Substitutions in a minibinder against bacterial glutamyl-tRNA amidotransferase

Target, glutamyl-tRNA amidotransferase: MSLKQQITEDMKTAMRAKDGARLGAIRLLLAAIKQREVDERIEVSDTDVIAVIEKMIKQRRDSITQYEAAARQELADAEKFEISVLQAYMPQPMSEAEVAAAIADAIASSGAKSPQEMGKVIALLKPQLAGRADMGKVSALVKAQLSK

Starting binder, 75 residues: SRRRARRVLRRFAEKAAPLRERFGKEIRALRRRAERFPEFAEYWRAQAKRLLRLLRARLIKLRREYRSELRKASQ

Here is the predicted structure of the unmutated complex.
Amino acid sequence: MSLKQQITEDMKTAMRAKDGARLGAIRLLLAAIKQREVDERIEVSDTDVIAVIEKMIKQRRDSITQYEAAARQELADAEKFEISVLQAYMPQPMSEAEVAAAIADAIASSGAKSPQEMGKVIALLKPQLAGRADMGKVSALVKAQLSK
Amino acid sequence: SRRRARRVLRRFAEKAAPLRERFGKEIRALRRRAERFPEFAEYWRAQAKRLLRLLRARLIKLRREYRSELRKASQ
Repeated sequence: MSLKQQITEDMKTAMRAKDGARLGAIRLLLAAIKQREVDERIEVSDTDVIAVIEKMIKQRRDSITQYEAAARQELADAEKFEISVLQAYMPQPMSEAEVAAAIADAIASSGAKSPQEMGKVIALLKPQLAGRADMGKVSALVKAQLSK
Repeated sequence: SRRRARRVLRRFAEKAAPLRERFGKEIRALRRRAERFPEFAEYWRAQAKRLLRLLRARLIKLRREYRSELRKASQ
């Protein structure tokens, strides 16, 4: 069962349970998925859905910081709840050792020798690391490795 | 003191105006999307409302940064 199908079934379960807060979070996720499908003229893969979820989680973390700075804790708490719903669909994180091994393998496979070739290393890493590692940190590590 | 107060207000306005303009553009675009996709209209409108709340939070933070300076400049 695809991730989009699982999210759709979870929407139906939340409707039957009359869990309004969870239902609202799931329906907003499905709307974001639909937006991507229309904008890019695709049917989303599981990797695409994970990317949508990552973006939504990041946006909500940023919002929490702003709401707490403005003393709007109720709004921050609502965002935290939405993150908890979204996080349930994310794959298991990779360990630092697993990430390091994947980076070494991608550099070797790509033949990249300089930071200017970082893009092809990242392209090899994205499919396997999406949702499981911080791609900002991965990019920094790849760049550092290629700058030797 | 009146000159200092005007300078503080001008700096606040200079920082606030681009936030209001950018958020306004995005909010209008989301409301247009709600018209284009009626099936999900409720959720596009909810996203627009979320951006409005976020703008308000950003402006509250900005006002706090200038509040002390404005009180000093007004006395």

All structures and binding outcomes here are computed predictions, not measurements.

Design 1. W44Y changes a tryptophan in the binder's second helix that rests against target A31 and Q35. Predicted affinity goes up. Y44 only grazes Q35, while binder F37 loses target V38 and binder F40 loses target A31, so the contacts do not explain the gain. This design becomes the parent, the basis for further substitutions.

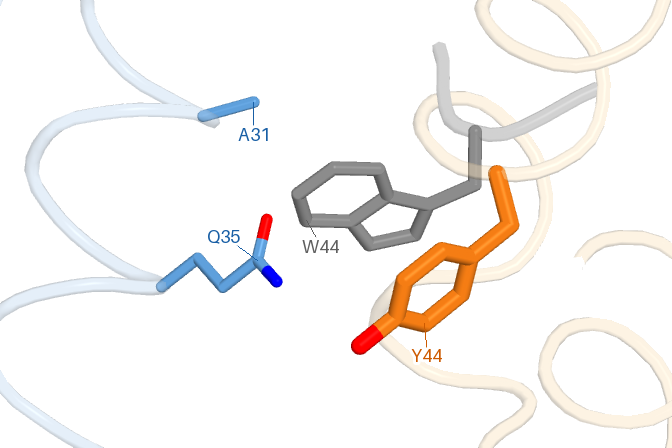
W44Y beside target A31 and Q35, with the old side chain gray, the new one orange and target residues blue. Only one of the repeated predictions is pictured each time, with dashes for its possible hydrogen bonds; the text goes by what most predictions agree on, which may be fewer bonds.

Design 2. R50K/R53F changes two arginines in the second helix. R50 forms salt bridges with target E79 and E82 near the like-charged target R60, and R53 lies against target Y67. The modelled complex is likely looser than the parent's. No reliable pose emerges. Lysine keeps the charge but may not bridge both glutamates, though R53F could also be responsible.

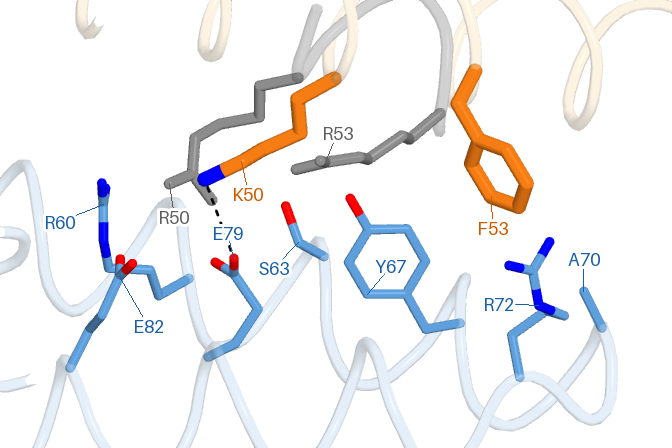
R50K/R53F with target R60, Y67, E79 and E82.

Design 3. F40V/R50D alters a binder loop residue touching target K34 and V38, along with the arginine paired with target E79 and E82. The pair sharply impairs predicted binding. The model cannot place the binder with confidence. Aspartate facing two glutamates is probably repelled, and the smaller valine may add to the loss.

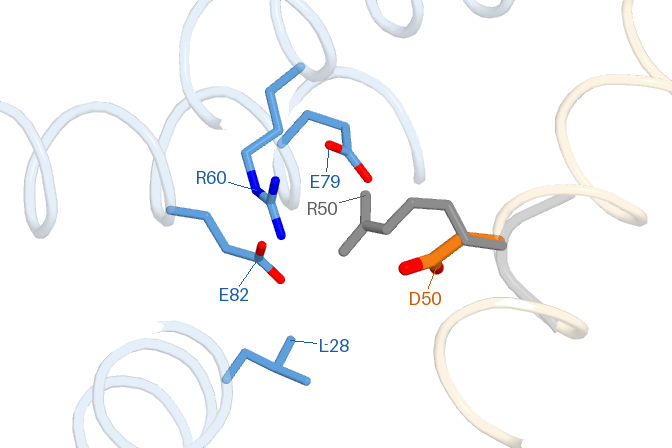
R50D laid onto the parent's pose, with target R60, E79 and E82.

Design 4. E42D/Y43F sits early in the second helix, where E42 forms a salt bridge with target R27 and Y43 covers target A31 and A32. Against the parent, it ranks lower for predicted binding. F43 keeps both alanines, but D42 has no lasting contact. The shorter acid may fall short of R27, or the missing tyrosine hydroxyl may matter.

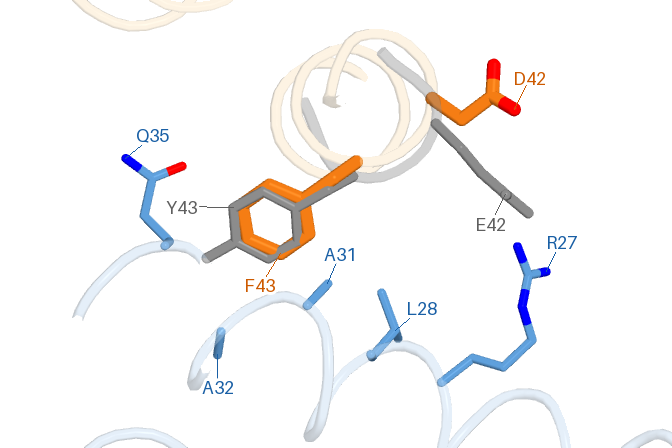
E42D/Y43F with target R27, A31 and A32.

Design 5. R56E/R64L replaces R56, which has no stable target contact, and R64, which hydrogen-bonds to the backbone of target A69. Its effect is to boost predicted binding. Neither new residue holds a contact, but binder R53 gains one with target L75. Reducing the binder's large positive charge may help, though neither substitution can be credited separately. Both pass into the new parent.

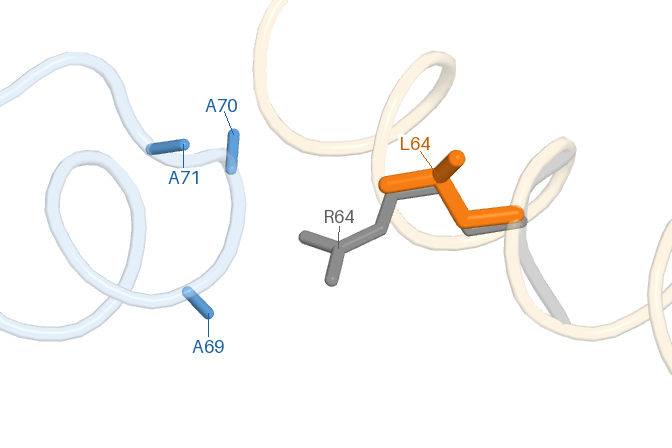
R64L near target A69, A70 and A71.

Design 6. F40L/A46T changes the loop phenylalanine on target K34 and V38, and a second-helix alanine that brushes target L28. The result is predicted to bind much more tightly than the parent. L40 nestles against target A31, K34 and Q35, while T46 still only brushes L28. The altered contacts suggest that leucine fits this helix face better, but the two effects are not separated. This becomes the parent.

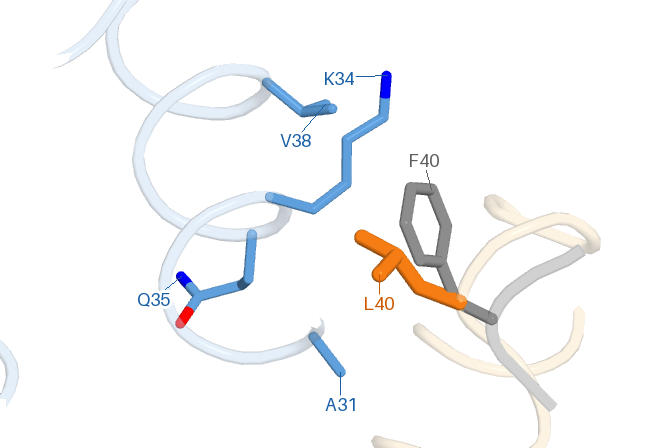
F40L with target A31, K34, Q35 and V38.

Design 7. R58A/K61G trims two long second-helix side chains that lie on target Q66 and A69, respectively. Predicted affinity goes down. A58 scarcely reaches Q66, and G61 has no steady partner. Lost packing and glycine's poor helix propensity could both contribute.

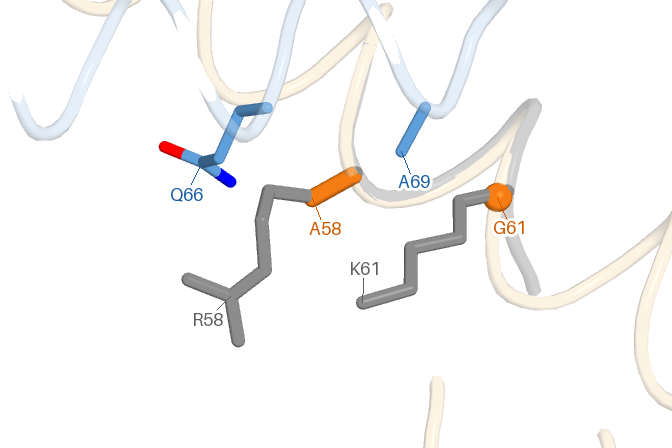
R58A/K61G with target Q66 and A69.

Design 8. L40T puts a small polar residue in place of the loop leucine on target A31, K34 and Q35. The predicted complex is much looser than the parent's. T40 keeps K34 and Q35 but loses A31. Both T40 and binder Y44 hydrogen-bond to Q35, and binder T46 settles on target L28, yet these gains apparently cannot replace leucine's nonpolar packing.

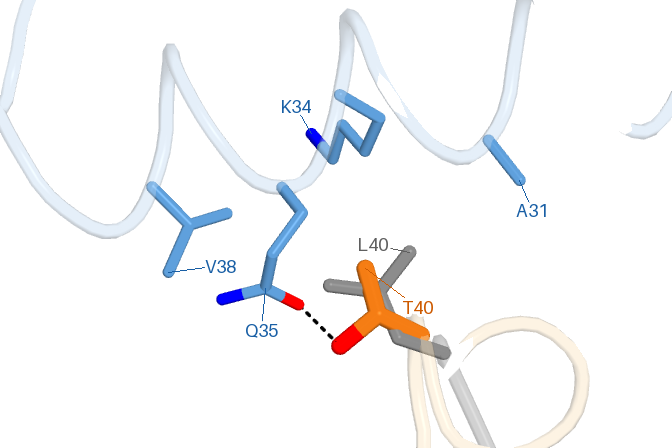
L40T with target A31, K34, Q35 and V38.

Design 9. R50E reverses the charge that pairs with target E79 and E82. It severely weakens predicted binding. No dependable pose is found. With R50 changed alone, the likely cause is that two salt bridges give way to repulsion, which the nearby target R60 does not offset.

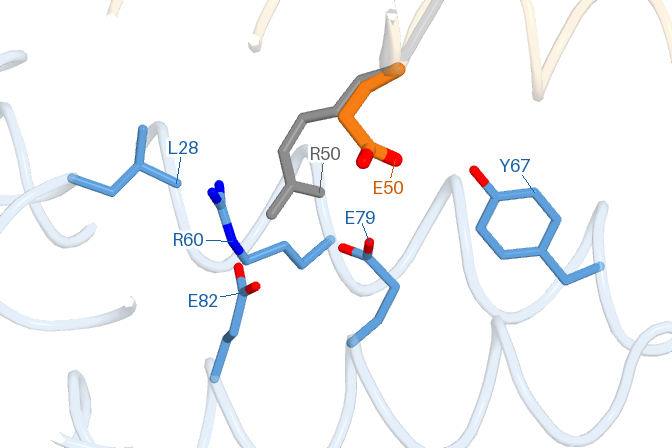
R50E laid onto the parent's pose, with target R60, E79 and E82.

Design 10. R53I/E65L replaces the arginine lying on target Y67 and L75, and a second-helix glutamate with no steady contact. It ranks about level with the parent for predicted binding. I53 keeps both partners, L65 gains none, and binder Y43 adds a hydrogen bond to target Q35. Position 53 seems to supply packing more than charge. The parent is retained.

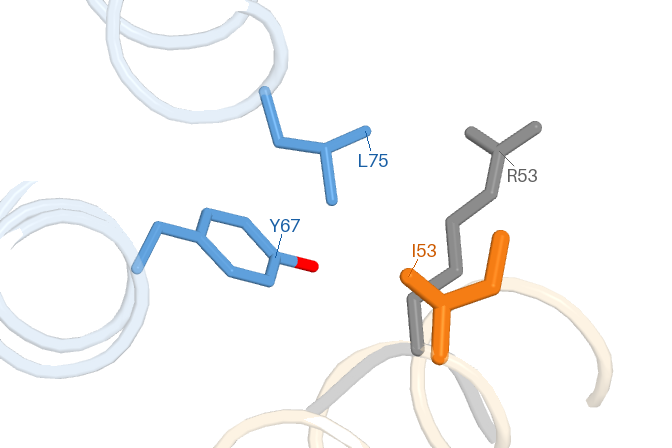
R53I with target Y67 and L75.

Design 11. R58A, on its own, shortens the side chain resting on target Q66. This leaves predicted binding essentially as it was. A58 no longer holds Q66, so that contact looks dispensable while binder K61 remains. The substitution is not kept.

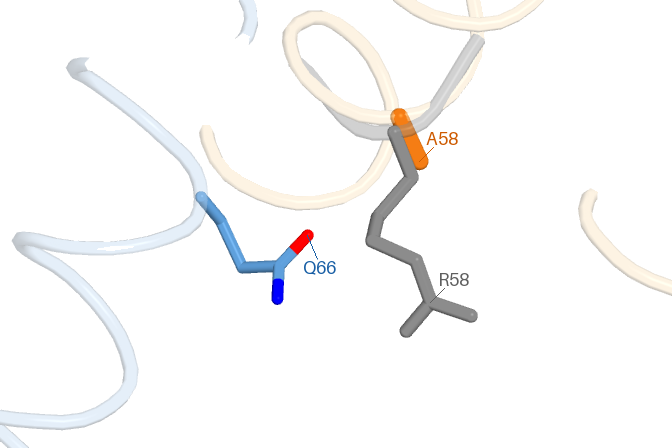
R58A beside target Q66.

Design 12. A57Y puts a large ring where a second-helix alanine meets target Y67. The resulting binder is expected to be far weaker than the parent. Its placement becomes uncertain. Alanine probably allows a close approach between the helices that tyrosine obstructs.

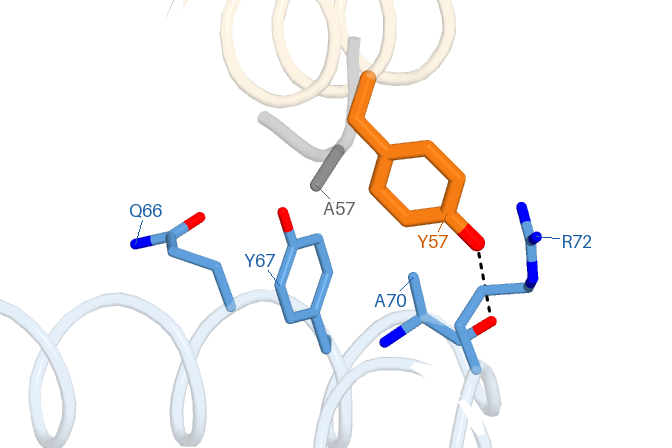
A57Y with target Q66, Y67, A70 and R72.

Design 13. A16K/K61G changes a first-helix alanine with no stable target contact, and the lysine on target A69. Predicted affinity stays about the same. Neither K16 nor G61 engages the target steadily, and binder L54 loses target Y67. These losses appear affordable, unless K16 compensates. The parent stands.

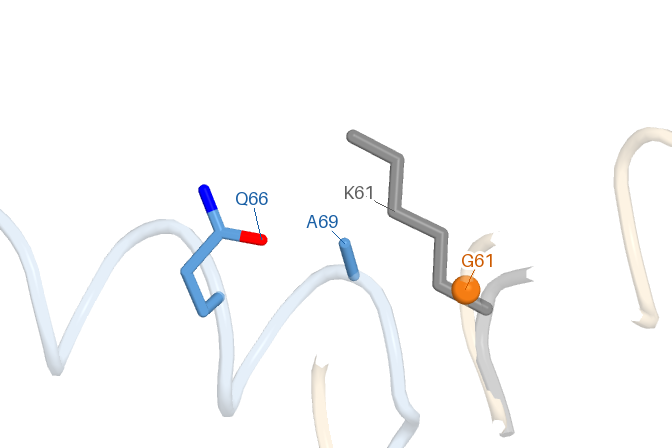
K61G with target Q66 and A69.

Design 14. K61G alone removes the side chain touching target A69. The modelled complex is likely no different in strength from the parent's, which is retained. G61 just grazes target A70, and binder L54 again loses target Y67, so no compensation from K16 is needed. R58A and K61G are each tolerated singly but not together (design 7), suggesting that this region needs at least one long side chain.

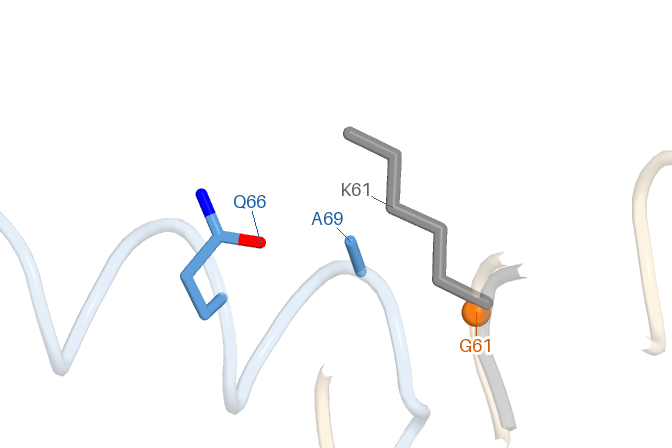
K61G alone, with target Q66 and A69.

Design 15. Y43M replaces the ring spanning target L28, A31, A32 and Q35. It greatly impairs predicted binding. M43 touches only target R27 and A31. Binder L40 and Y44 both lose Q35, although binder R33 picks it up. A flexible chain probably cannot cover the surface, or support its neighbours, as the flat ring does.

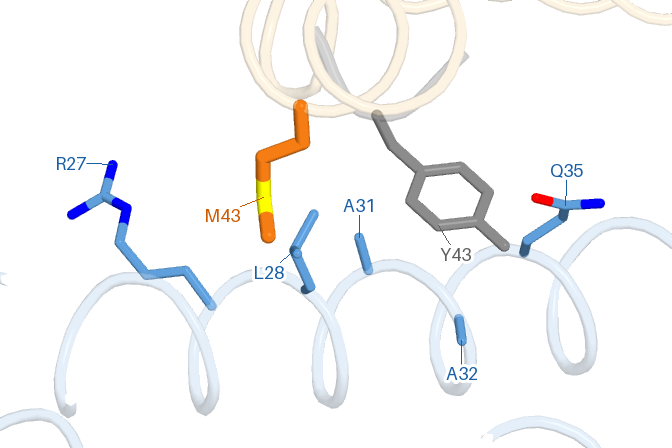
Y43M with target R27, L28, A31, A32 and Q35.

Design 16. F37S/R53I changes a loop phenylalanine on target V38 and the arginine on target Y67 and L75. Compared with the parent, it ranks about equally for predicted binding. S37 loses V38, while I53 again keeps both partners. The V38 contact therefore seems peripheral. Neither substitution is carried forward.

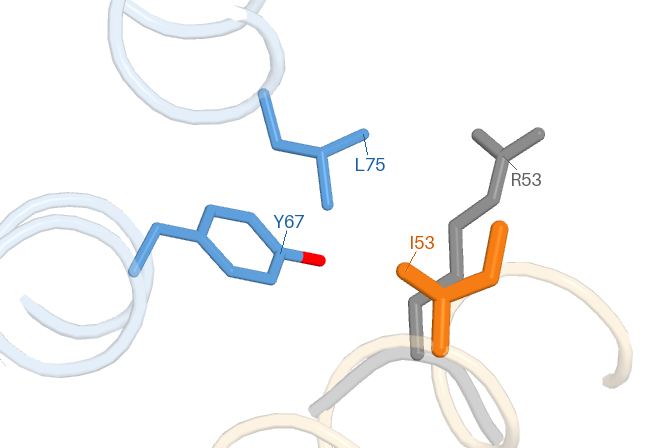
R53I beside target Y67 and L75.

Design 17. Y43W/I60V enlarges the ring on target L28, A31, A32 and Q35, and shortens the binder isoleucine on target A70. Together they cut predicted binding sharply. Both new residues keep the same partners, so the contacts offer no explanation. Tryptophan may fit poorly or valine may pack less fully.

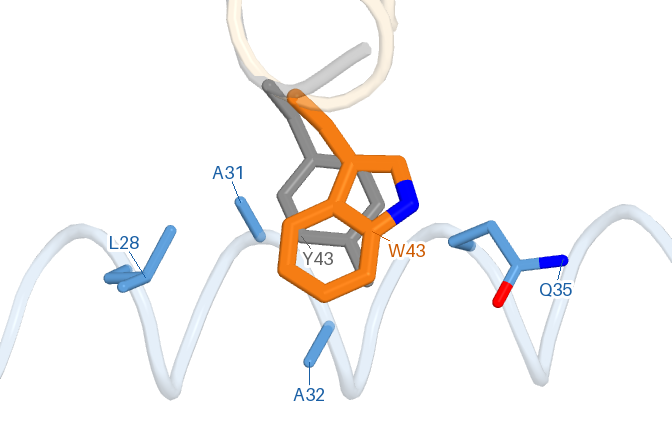
Y43W with target L28, A31, A32 and Q35.

Design 18. A57L enlarges the alanine facing target Y67. The variant is predicted to be a much looser binder than the parent. L57 touches target Y67 and A70, binder Y43 hydrogen-bonds to target Q35, and binder T46 gains target L28. However, binder L40, R58 and I60 lose target Q35, Q66 and A70, respectively. As with tyrosine, the added bulk probably pushes the binder out of position.

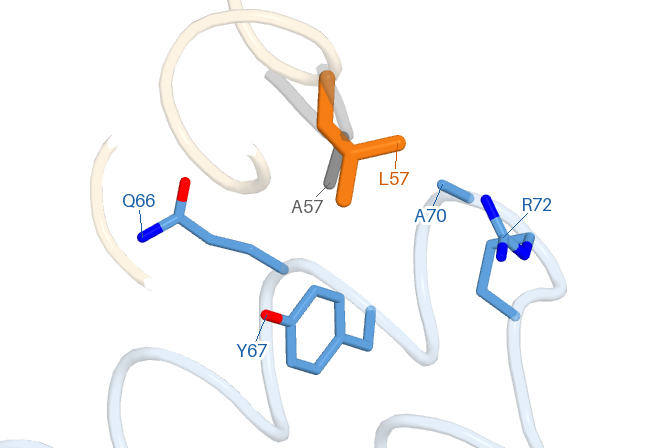
A57L with target Q66, Y67, A70 and R72.

The best overall is design 6, which carries F40L/W44Y/A46T/R56E/R64L. Its interface is modelled with confidence, and its predicted binding is far better than the starting binder's.

Final binder: SRRRARRVLRRFAEKAAPLRERFGKEIRALRRRAERFPELAEYYRTQAKRLLRLLEARLIKLRLEYRSELRKASQ

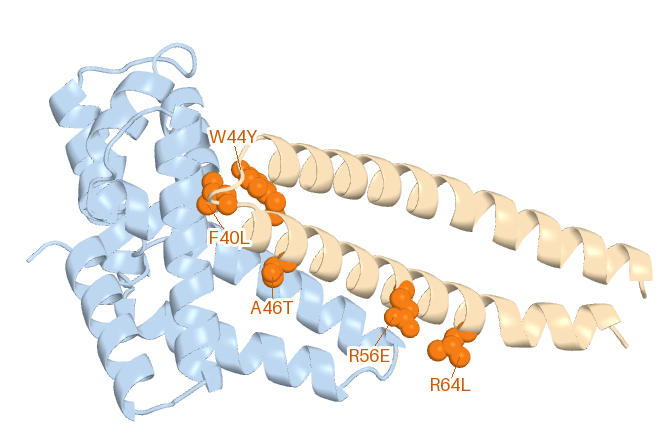
The final complex, with the target pale blue, the binder pale orange and side chains that differ from the start as orange spheres.

The predictions favor an interface built on binder positions 40, 43, 50 and 57. Leucine at 40 and tyrosine at 43 cover the target helix from L28 to Q35, with tyrosine preferred over tryptophan beside them at 44. Arginine at 50 pairs with target E79 and E82, and alanine at 57 fits closely against target Y67. Position 53 accepts arginine or isoleucine on target Y67 and L75, while positions 16, 37 and 65 appear permissive.

The predictions disfavor an acid at 50, bulk at 57, threonine at 40, methionine at 43, and trimming 58 and 61 together. Lysine at 50 and other aromatics at 43 also fare poorly, though only in combination with other substitutions. Extra hydrogen bonds to target Q35 bring no evident predicted gain, and preserving the close nonpolar fit appears to matter more.